# Side-chain swaps in a minibinder for a DUF1795 domain

How can one small protein cover greasy patches while also satisfying the acids, bases and backbone groups scattered among them? Burying hydrocarbon is usually favorable, but any polar group stripped of its water needs a new partner. That is the problem posed by this site on the DUF1795 domain-containing protein of Planctobacterium marinum. All structures and binding outcomes here come from a structure prediction model, not from measurement.

Target sequence: MADFDLFSVMSLSLPDSWQKDEPELVPDAALNMGANVPEITLFNSENEAGNLAIKCYQFETKGPEQQVQLLKSVYAETEQEEVAPSVYCGLEELKGEEEGEDIAVTRWLIAITKSDKQFTLLTFSHSVSVTDLDSDASNQDITAIENAIKQAKWR

Starting binder, 64 residues: MRDRRRFTVVMAFRLSRRSRRFRFLPEKERLVLFIDGLTIEFTFTYFRRDGVLFIVFTLEVRRR

The two are predicted to dock like this:
């Protein structure tokens, strides 16, 4: 197992076979890296059956009423589960496309509500070809992500 | 306010020779939230060209 500190909001453990991709930013091609851009981290599994994209969205909130509104919005179409104190997780399945190929997306929506002044939303999006959905490799990826979420430390 | 406001950023990342290519990234991924009568839409668009991964982020805020 390898540990990752992500976005200053979580510690996540994934199998050693997972590779965090750290692509190099192209100079002069970056046009605007403003402070409101969500942070993103990408992983490839050892089996290369799919990838995992983790994004962090942070919102300033004025109090608990805005936190409740955001929670209702995030989980309007999904069931939610409290996976740690003031941390919620829901799951959805989406479809996408890449160059004519149908992509199956499994997305976990994680809300961290430890402060009335900040709402943090993380998305974990696992993507595979639709033809590889339910394969042993895809199911192993999904199981590893689910275990990582259950064992994560949240700030 | 009745206006639509949109903000777009393009990020480009050179894939190293030791990085595996990102496979099966959906070309577009959306997230939509509602707060205080506003719709907030986040869109990530991914594409690859000549060993570079481009990520286009769009934030749109509109009333209702």

A script chooses the swaps, and each variant is built on and compared with the incumbent, the best design so far. Swapped residues always belong to the binder, and the residues they contact belong to the target.

## Variant 1: p.Val10Ile, p.Glu29Ser, p.Phe57Val

Val10, on the binder's first strand, grazes target Ala29 and Ala30. Glu29, on the second, forms salt bridges with Lys55 and Arg107 and hydrogen-bonds to Ser125. Phe57, on the fourth, rests against Val37 and Pro38.

Predicted affinity holds steady, and the starting design stays. Ile10 brushes Val26, Val57 keeps Pro38, and Ser29 hardly reaches the basic pair. The salt bridges may earn little beyond the cost of desolvating them.

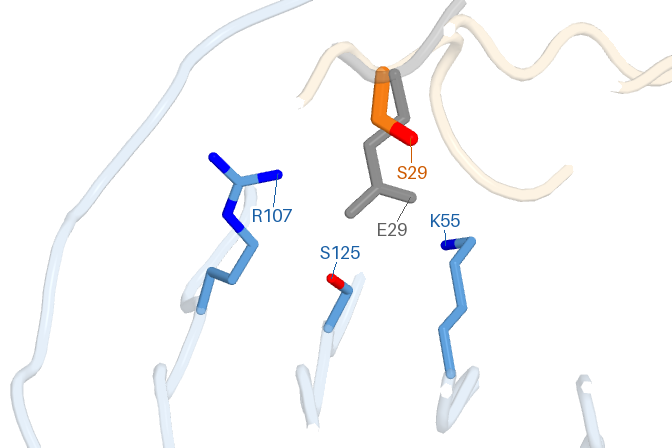
p.Glu29Ser beside target Lys55, Arg107 and Ser125, with the old side chain gray, the new one orange and target residues blue. Each close-up shows one of several predicted models, with close polar atoms joined by dashes; a bond that most other predictions lack is treated as absent in the text.

## Variant 2: p.Pro26Trp, p.Leu31Thr

Loop residue Pro26 sits against target Val105, while Leu31, on the second strand, meets Tyr57 and Leu121.

Computed binding goes down, so both swaps are dropped. Trp26 adds Leu94, but binder Glu27 loses its backbone hydrogen bond to target Glu97. Thr31 trades its hydrophobic contacts for a hydrogen bond to Arg107. A loop loosened without proline, lost nonpolar burial, or both could be responsible.

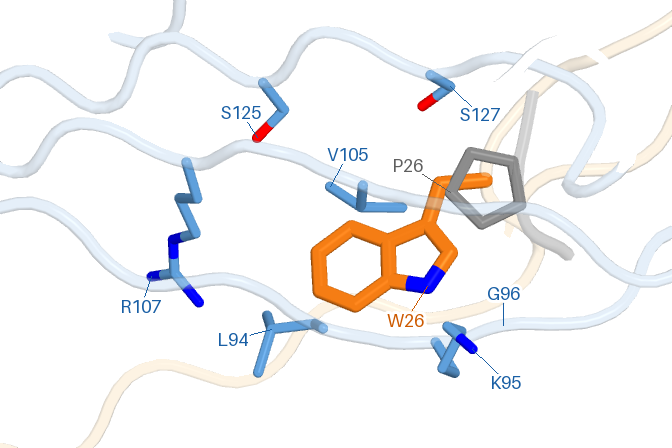
p.Pro26Trp with target residues including Leu94, Val105 and Arg107.

## Variant 3: p.Phe13Tyr, p.Phe44Trp

Phe13, on the first strand, touches target Pro23 and Leu25. Phe44, on the third, lies against Pro38, Lys55 and Tyr57.

This variant ranks higher and becomes the incumbent. Tyr13 keeps only Pro23, whereas Trp44 retains its neighbors, adds Ile40 and hydrogen-bonds to Tyr57. Indole offers a broader face and an NH donor, a plausible fit for this mixed patch, though the two swaps are not tested separately.

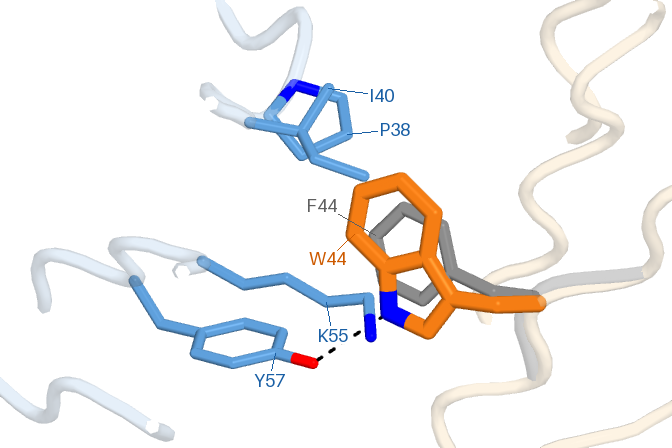
p.Phe44Trp among target Pro38, Ile40, Lys55 and Tyr57.

## Variant 4: p.Tyr13Phe, p.Asp36Thr

Tyr13 leans on target Pro23, and loop residue Asp36 hydrogen-bonds to the helix residues Gln66 and Gln69.

The ranking scarcely moves, and the incumbent stands. Phe13 spans Asp21 through Pro23, while Thr36 loses the hydrogen bonds. Removing the hydroxyl at position 13 brings no evident penalty, which points tentatively to Trp44 as the source of the previous gain.

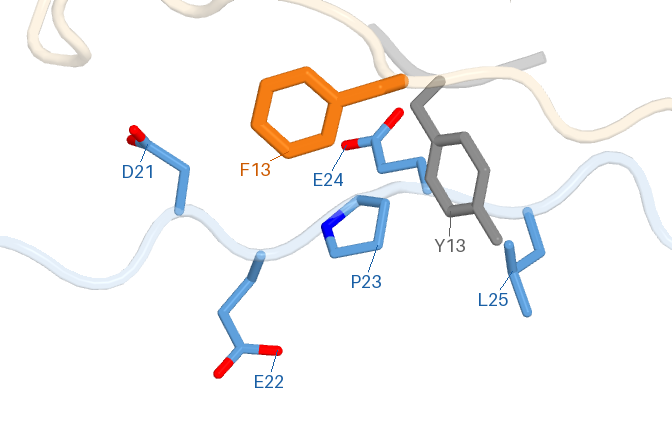
p.Tyr13Phe alongside target Asp21 through Leu25.

## Variant 5: p.Ala12Phe, p.Asp36Glu, p.Phe42Tyr

Ala12 pairs backbone to backbone with target Val26, Asp36 bonds to the two glutamines, and Phe42, on the third strand, meets Tyr57 and Phe59.

With predicted affinity level, nothing is carried forward. Phe12 pairs with Glu24 instead, Glu36 holds only Gln66, and Tyr42 keeps both aromatic partners. Either ring appears to serve at position 42.

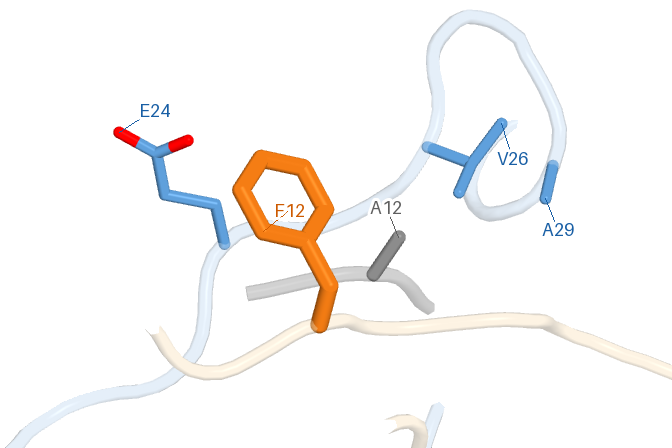
p.Ala12Phe near target Glu24, Val26 and Ala29.

## Variant 6: p.Phe22Met, p.Phe24Ser

Phe22, in the binder's helix, covers target Leu42, Phe43, Asn44 and Asn51. Loop residue Phe24 touches Glu101, Ile103, Val128 and Ser129, and its backbone bonds to Glu98.

Computed binding is essentially unchanged, leaving the incumbent in place. Met22 retains the asparagines. Ser24 keeps Val128 and the Glu98 bond, and adds a bond to the Ser129 backbone. Neither ring seems essential on this rather polar surface.

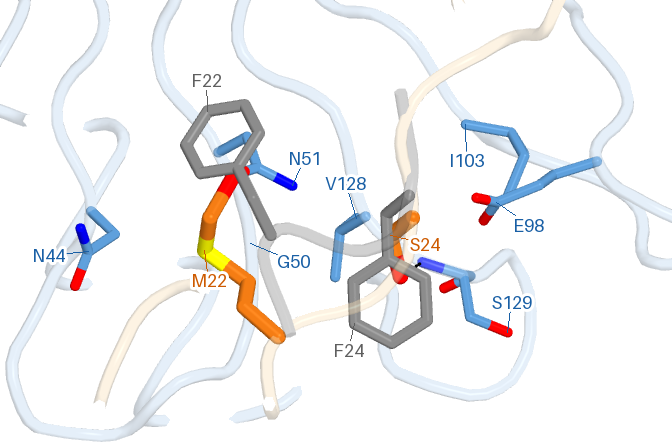
p.Phe24Ser and p.Phe22Met with target residues including Asn44, Asn51, Glu98, Val128 and Ser129.

## Variant 7: p.Leu53Glu, p.Ile55Ala

On the fourth strand, Leu53 skims target Leu42 and Ile55 rests on Ile40.

The variant ranks alongside the incumbent and is set aside. Glu53 finds no lasting partner, and Ala55 only just reaches Ile40. Bulk at these positions apparently contributes little.

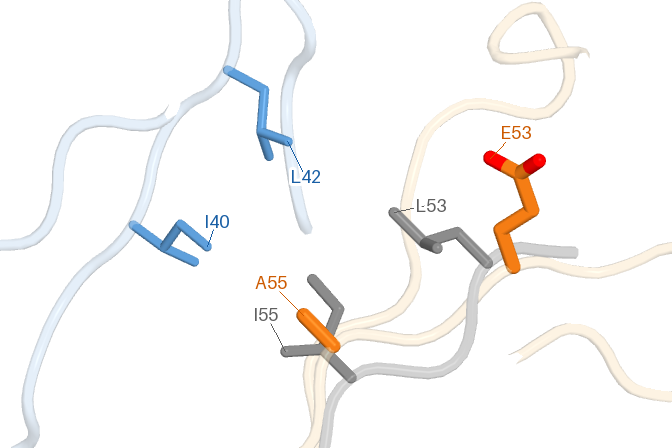
p.Ile55Ala and p.Leu53Glu near target Ile40 and Leu42.

## Variant 8: p.Val10Ser, p.Phe24Lys

Val10 now makes glancing contact with target Leu31 and Asn32. Phe24 still lies among Glu101, Ile103, Val128 and Ser129.

Predicted affinity rises, and both swaps enter the incumbent. Ser10 has no stable contact. Lys24 keeps the ring's neighbors, adds a backbone bond to Ser127 and forms a salt bridge with Glu101, which binder Arg23 gives up. A hydrocarbon stem with a charged tip plausibly suits this spot, but the credit cannot be divided between the swaps.

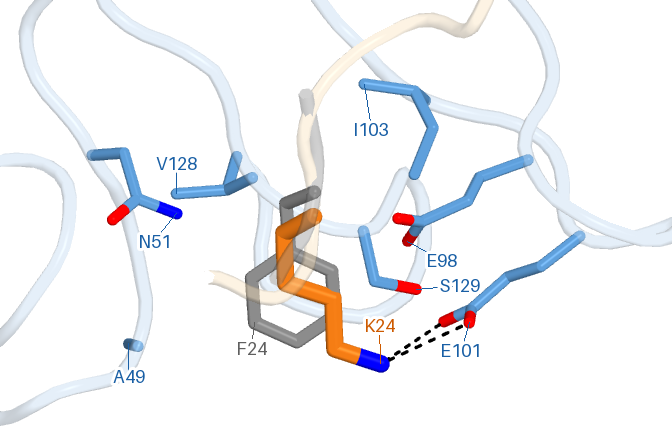
p.Phe24Lys with target residues including Glu98, Glu101, Ile103 and Val128.

## Variant 9: p.Val9Ala, p.Ile40Leu, p.Phe57Ala

Val9, on the first strand, touches target Met33. Ile40, on the third, has no regular partner, and Phe57 contacts Met33 and Pro38.

No appreciable change in computed binding follows, so the incumbent remains. Ala9 meets Asn32 and Met33, Leu40 reaches Phe59, and Ala57 largely withdraws. As in variant 1, the ring at position 57 looks dispensable, although the new contacts could mask a loss.

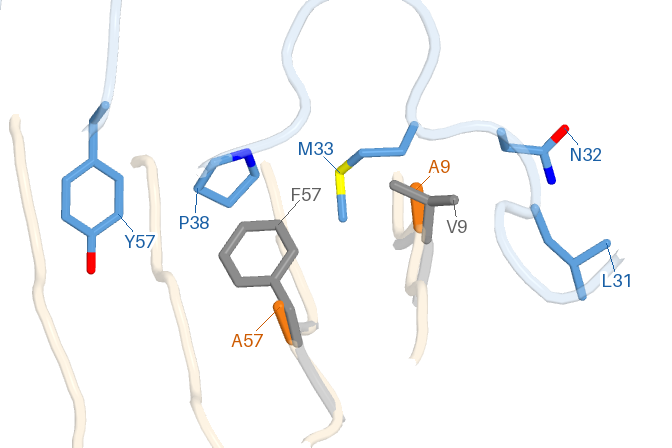
p.Val9Ala and p.Phe57Ala with target residues including Asn32, Met33 and Pro38.

## Variant 10: p.Val9Ala, p.Ser19Gln

Val9 sits against target Met33, and helix residue Ser19 is only marginally in touch with Asp21.

The result is a near tie, and neither swap is kept. Ala9 grazes Val37, while the longer Gln19 hydrogen-bonds to Asp21. Binder Tyr13 meanwhile loses its contact with target Glu24 and its bond to the Pro38 backbone, perhaps offsetting any benefit.

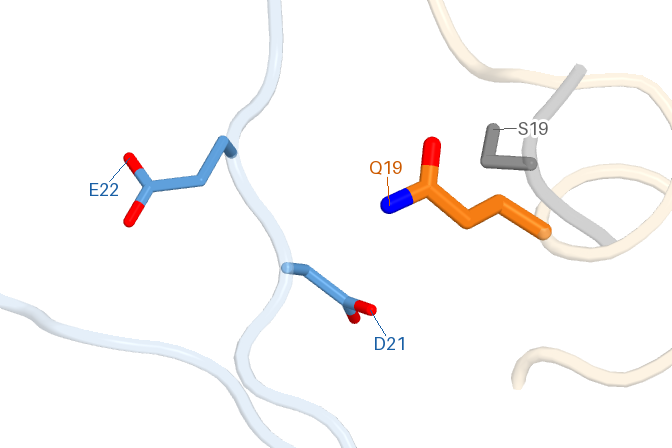
p.Ser19Gln near target Asp21 and Glu22, with the old binder laid onto the new pose.

## Variant 11: p.Lys24Ser, p.Phe34Ser, p.Phe57His

Lys24 holds its salt bridge with target Glu101. Phe34, on the second strand, bonds to Ser73 through its backbone, and Phe57 touches Met33 and Pro38.

Predicted affinity stays about the same, and the incumbent is retained. Ser24 loses the salt bridge but keeps its backbone bonds, Ser34 still bonds to Ser73, and His57 keeps Pro38. This cautions against attributing the gain in variant 8 to lysine's charge alone.

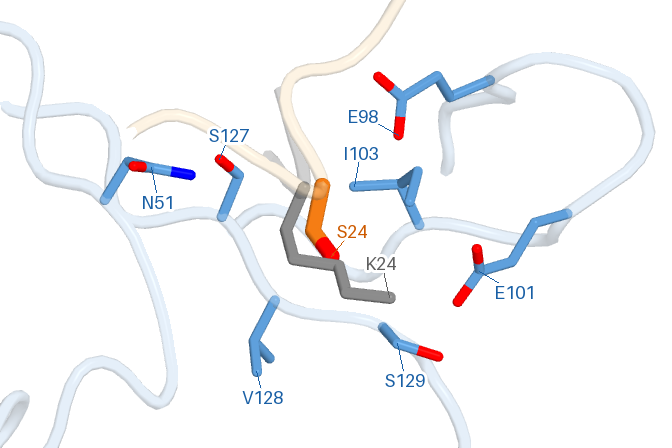
p.Lys24Ser with target residues including Glu98, Glu101, Ser127 and Val128.

## Variant 12: p.Leu25Ile, p.Glu29Arg, p.Arg30Lys

Loop residue Leu25 contacts target Asn51. Glu29 engages Lys55, Arg107 and Ser125, and the backbone of neighboring Arg30 bonds to Arg107.

Computed binding goes down sharply, and the swaps are discarded. Arg29 lies against Leu94 instead of the basic pair, Ile25 merely brushes Glu98, and Lys30 loses the backbone bond. Since neutral serine is tolerated at position 29, repulsion from Lys55 and Arg107 is a likelier cause than the missing salt bridges. The other swaps may also contribute.

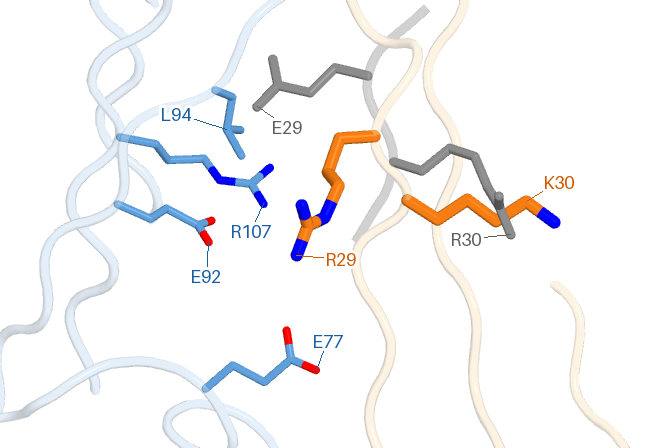
p.Glu29Arg and p.Arg30Lys near target Glu77, Glu92, Leu94 and Arg107, with the old binder laid onto the new pose.

## Variant 13: p.Phe34Arg, p.Ile35Val

Phe34 makes its backbone bond to target Ser73, and adjacent Ile35 lies against Gln69 and Leu70.

The variant ranks neither clearly higher nor lower and is not adopted. Arg34 preserves the bond, and Val35 keeps Leu70. Position 34 seems to work through its main chain, which would explain why such different side chains serve.

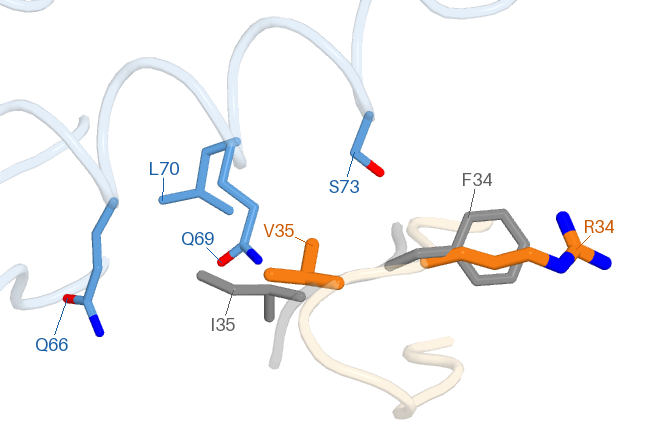
p.Ile35Val and p.Phe34Arg beside target Gln66, Gln69, Leu70 and Ser73.

## Variant 14: p.Val9Ala, p.Tyr13Leu, p.Ser19Gln

Val9 touches target Met33, and Ser19 grazes Asp21. Tyr13 contacts Pro23, Glu24, Leu25 and Ile40 and bonds to the Pro38 backbone.

Up goes computed binding, making this the incumbent. Ala9 meets Val37, Leu13 rests on Asp21 and Pro23, and Gln19 bonds to Asp21 and Asn44. The backbone pairing with target Val26 moves from binder Ala12 to Ser10.

Only Leu13 distinguishes this design from variant 10, so it makes the difference in this background. The smaller side chain may let the first strand settle into a more favorable register, despite having fewer partners itself.

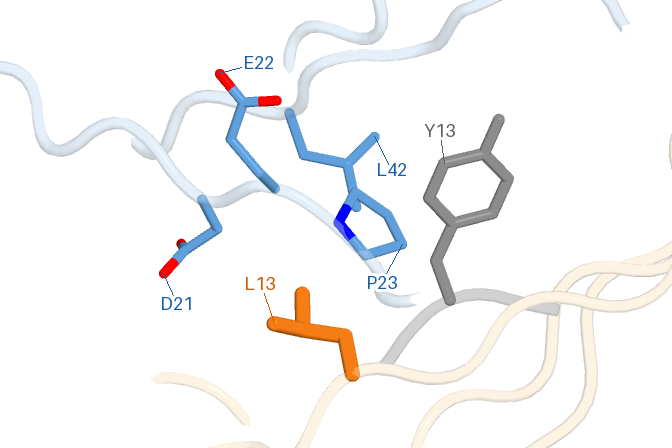
p.Tyr13Leu near target Asp21, Glu22, Pro23 and Leu42, with the old binder laid onto the new pose.

## Variant 15: p.Phe34Arg, p.Ile35Val

In the new incumbent, Phe34 still bonds to target Ser73, while Ile35 touches Gln66, Gln69 and Leu70.

Once again predicted affinity is flat, and the pair is left out. Arg34 keeps the backbone bond, and Val35 gives up only Gln66. The methyl group that separates isoleucine from valine appears to matter little here.

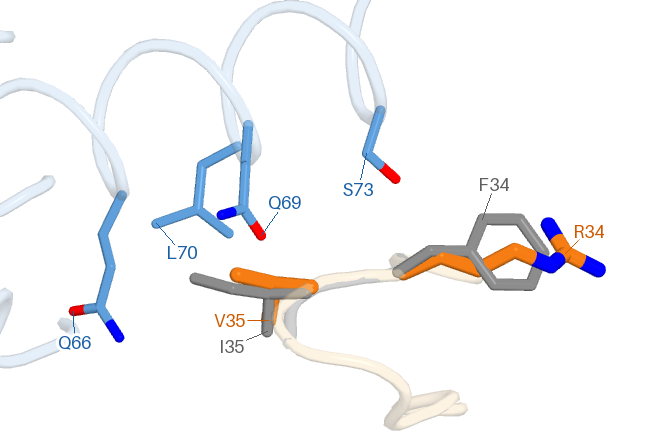
p.Ile35Val and p.Phe34Arg with target Gln66, Gln69, Leu70 and Ser73.

## Variant 16: p.Ala12Ser, p.Phe42Lys, p.Ile55Lys

Ala12 pairs with the backbone of target Glu24, Phe42 lies against Tyr57 and Phe59, and Ile55 touches Pro23 and Ile40.

Predicted affinity falls steeply, and the incumbent is kept. Ser12 pairs with Val26, and binder Ser10 loses that pairing. Lys42 remains beside the aromatic rings and Lys55 beside Ile40, neither with a salt bridge to the target. Tyrosine at 42 and alanine at 55 are tolerated in earlier variants, so burying charge is a plausible cause, though the shifted strand may share the blame.

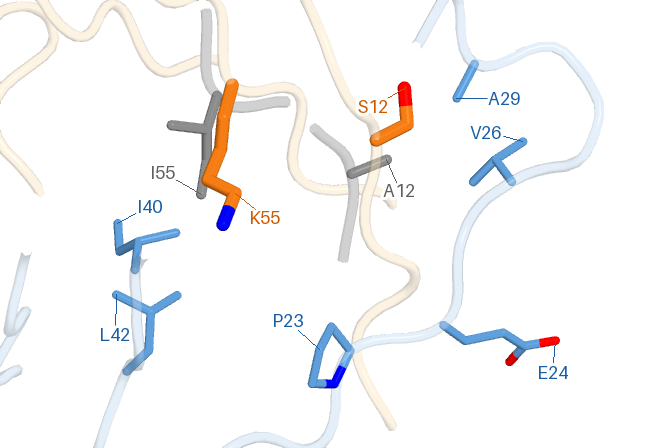
p.Ala12Ser and p.Ile55Lys with target residues including Pro23, Glu24, Val26 and Ile40.

## The final design

The best design overall is variant 14, which ranks far higher than the start and has a confidently predicted interface. It carries p.Val9Ala, p.Val10Ser, p.Phe13Leu, p.Ser19Gln, p.Phe24Lys and p.Phe44Trp.

Final sequence: MRDRRRFTASMALRLSRRQRRFRKLPEKERLVLFIDGLTIEFTWTYFRRDGVLFIVFTLEVRRR

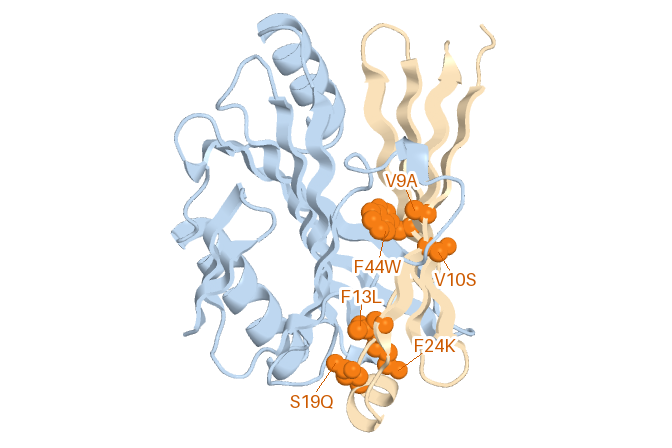
The whole final complex, with the target pale blue, the binder pale orange and side chains that differ from the start as orange spheres.

## What this target wants

The predictions favor a hydrophobic center, with binder Leu31, Leu33 and an aromatic residue at 42 covering target Tyr57 and Phe59. Beside them, Trp44 reaches target Pro38 and Ile40 and hydrogen-bonds to Tyr57.

Along the first strand, they favor backbone pairing of binder positions 10 and 12 with target Val26 and Glu24, and leucine over tyrosine at 13, at least alongside Ala9 and Gln19. Binder Pro26 against target Val105 is worth retaining. Position 29, facing target Lys55 and Arg107, accepts glutamate or serine. Lysine fits at 24, though serine also serves, and binder positions 34, 36 and 57 are permissive.

The predictions disfavor the combinations that put arginine at binder position 29, lysines at 42 and 55, or tryptophan at 26 with threonine at 31. Although no single swap is isolated in those losses, the safest reading is to keep positive charge away from the target's basic pair and to keep its greasy patches covered by uncharged side chains.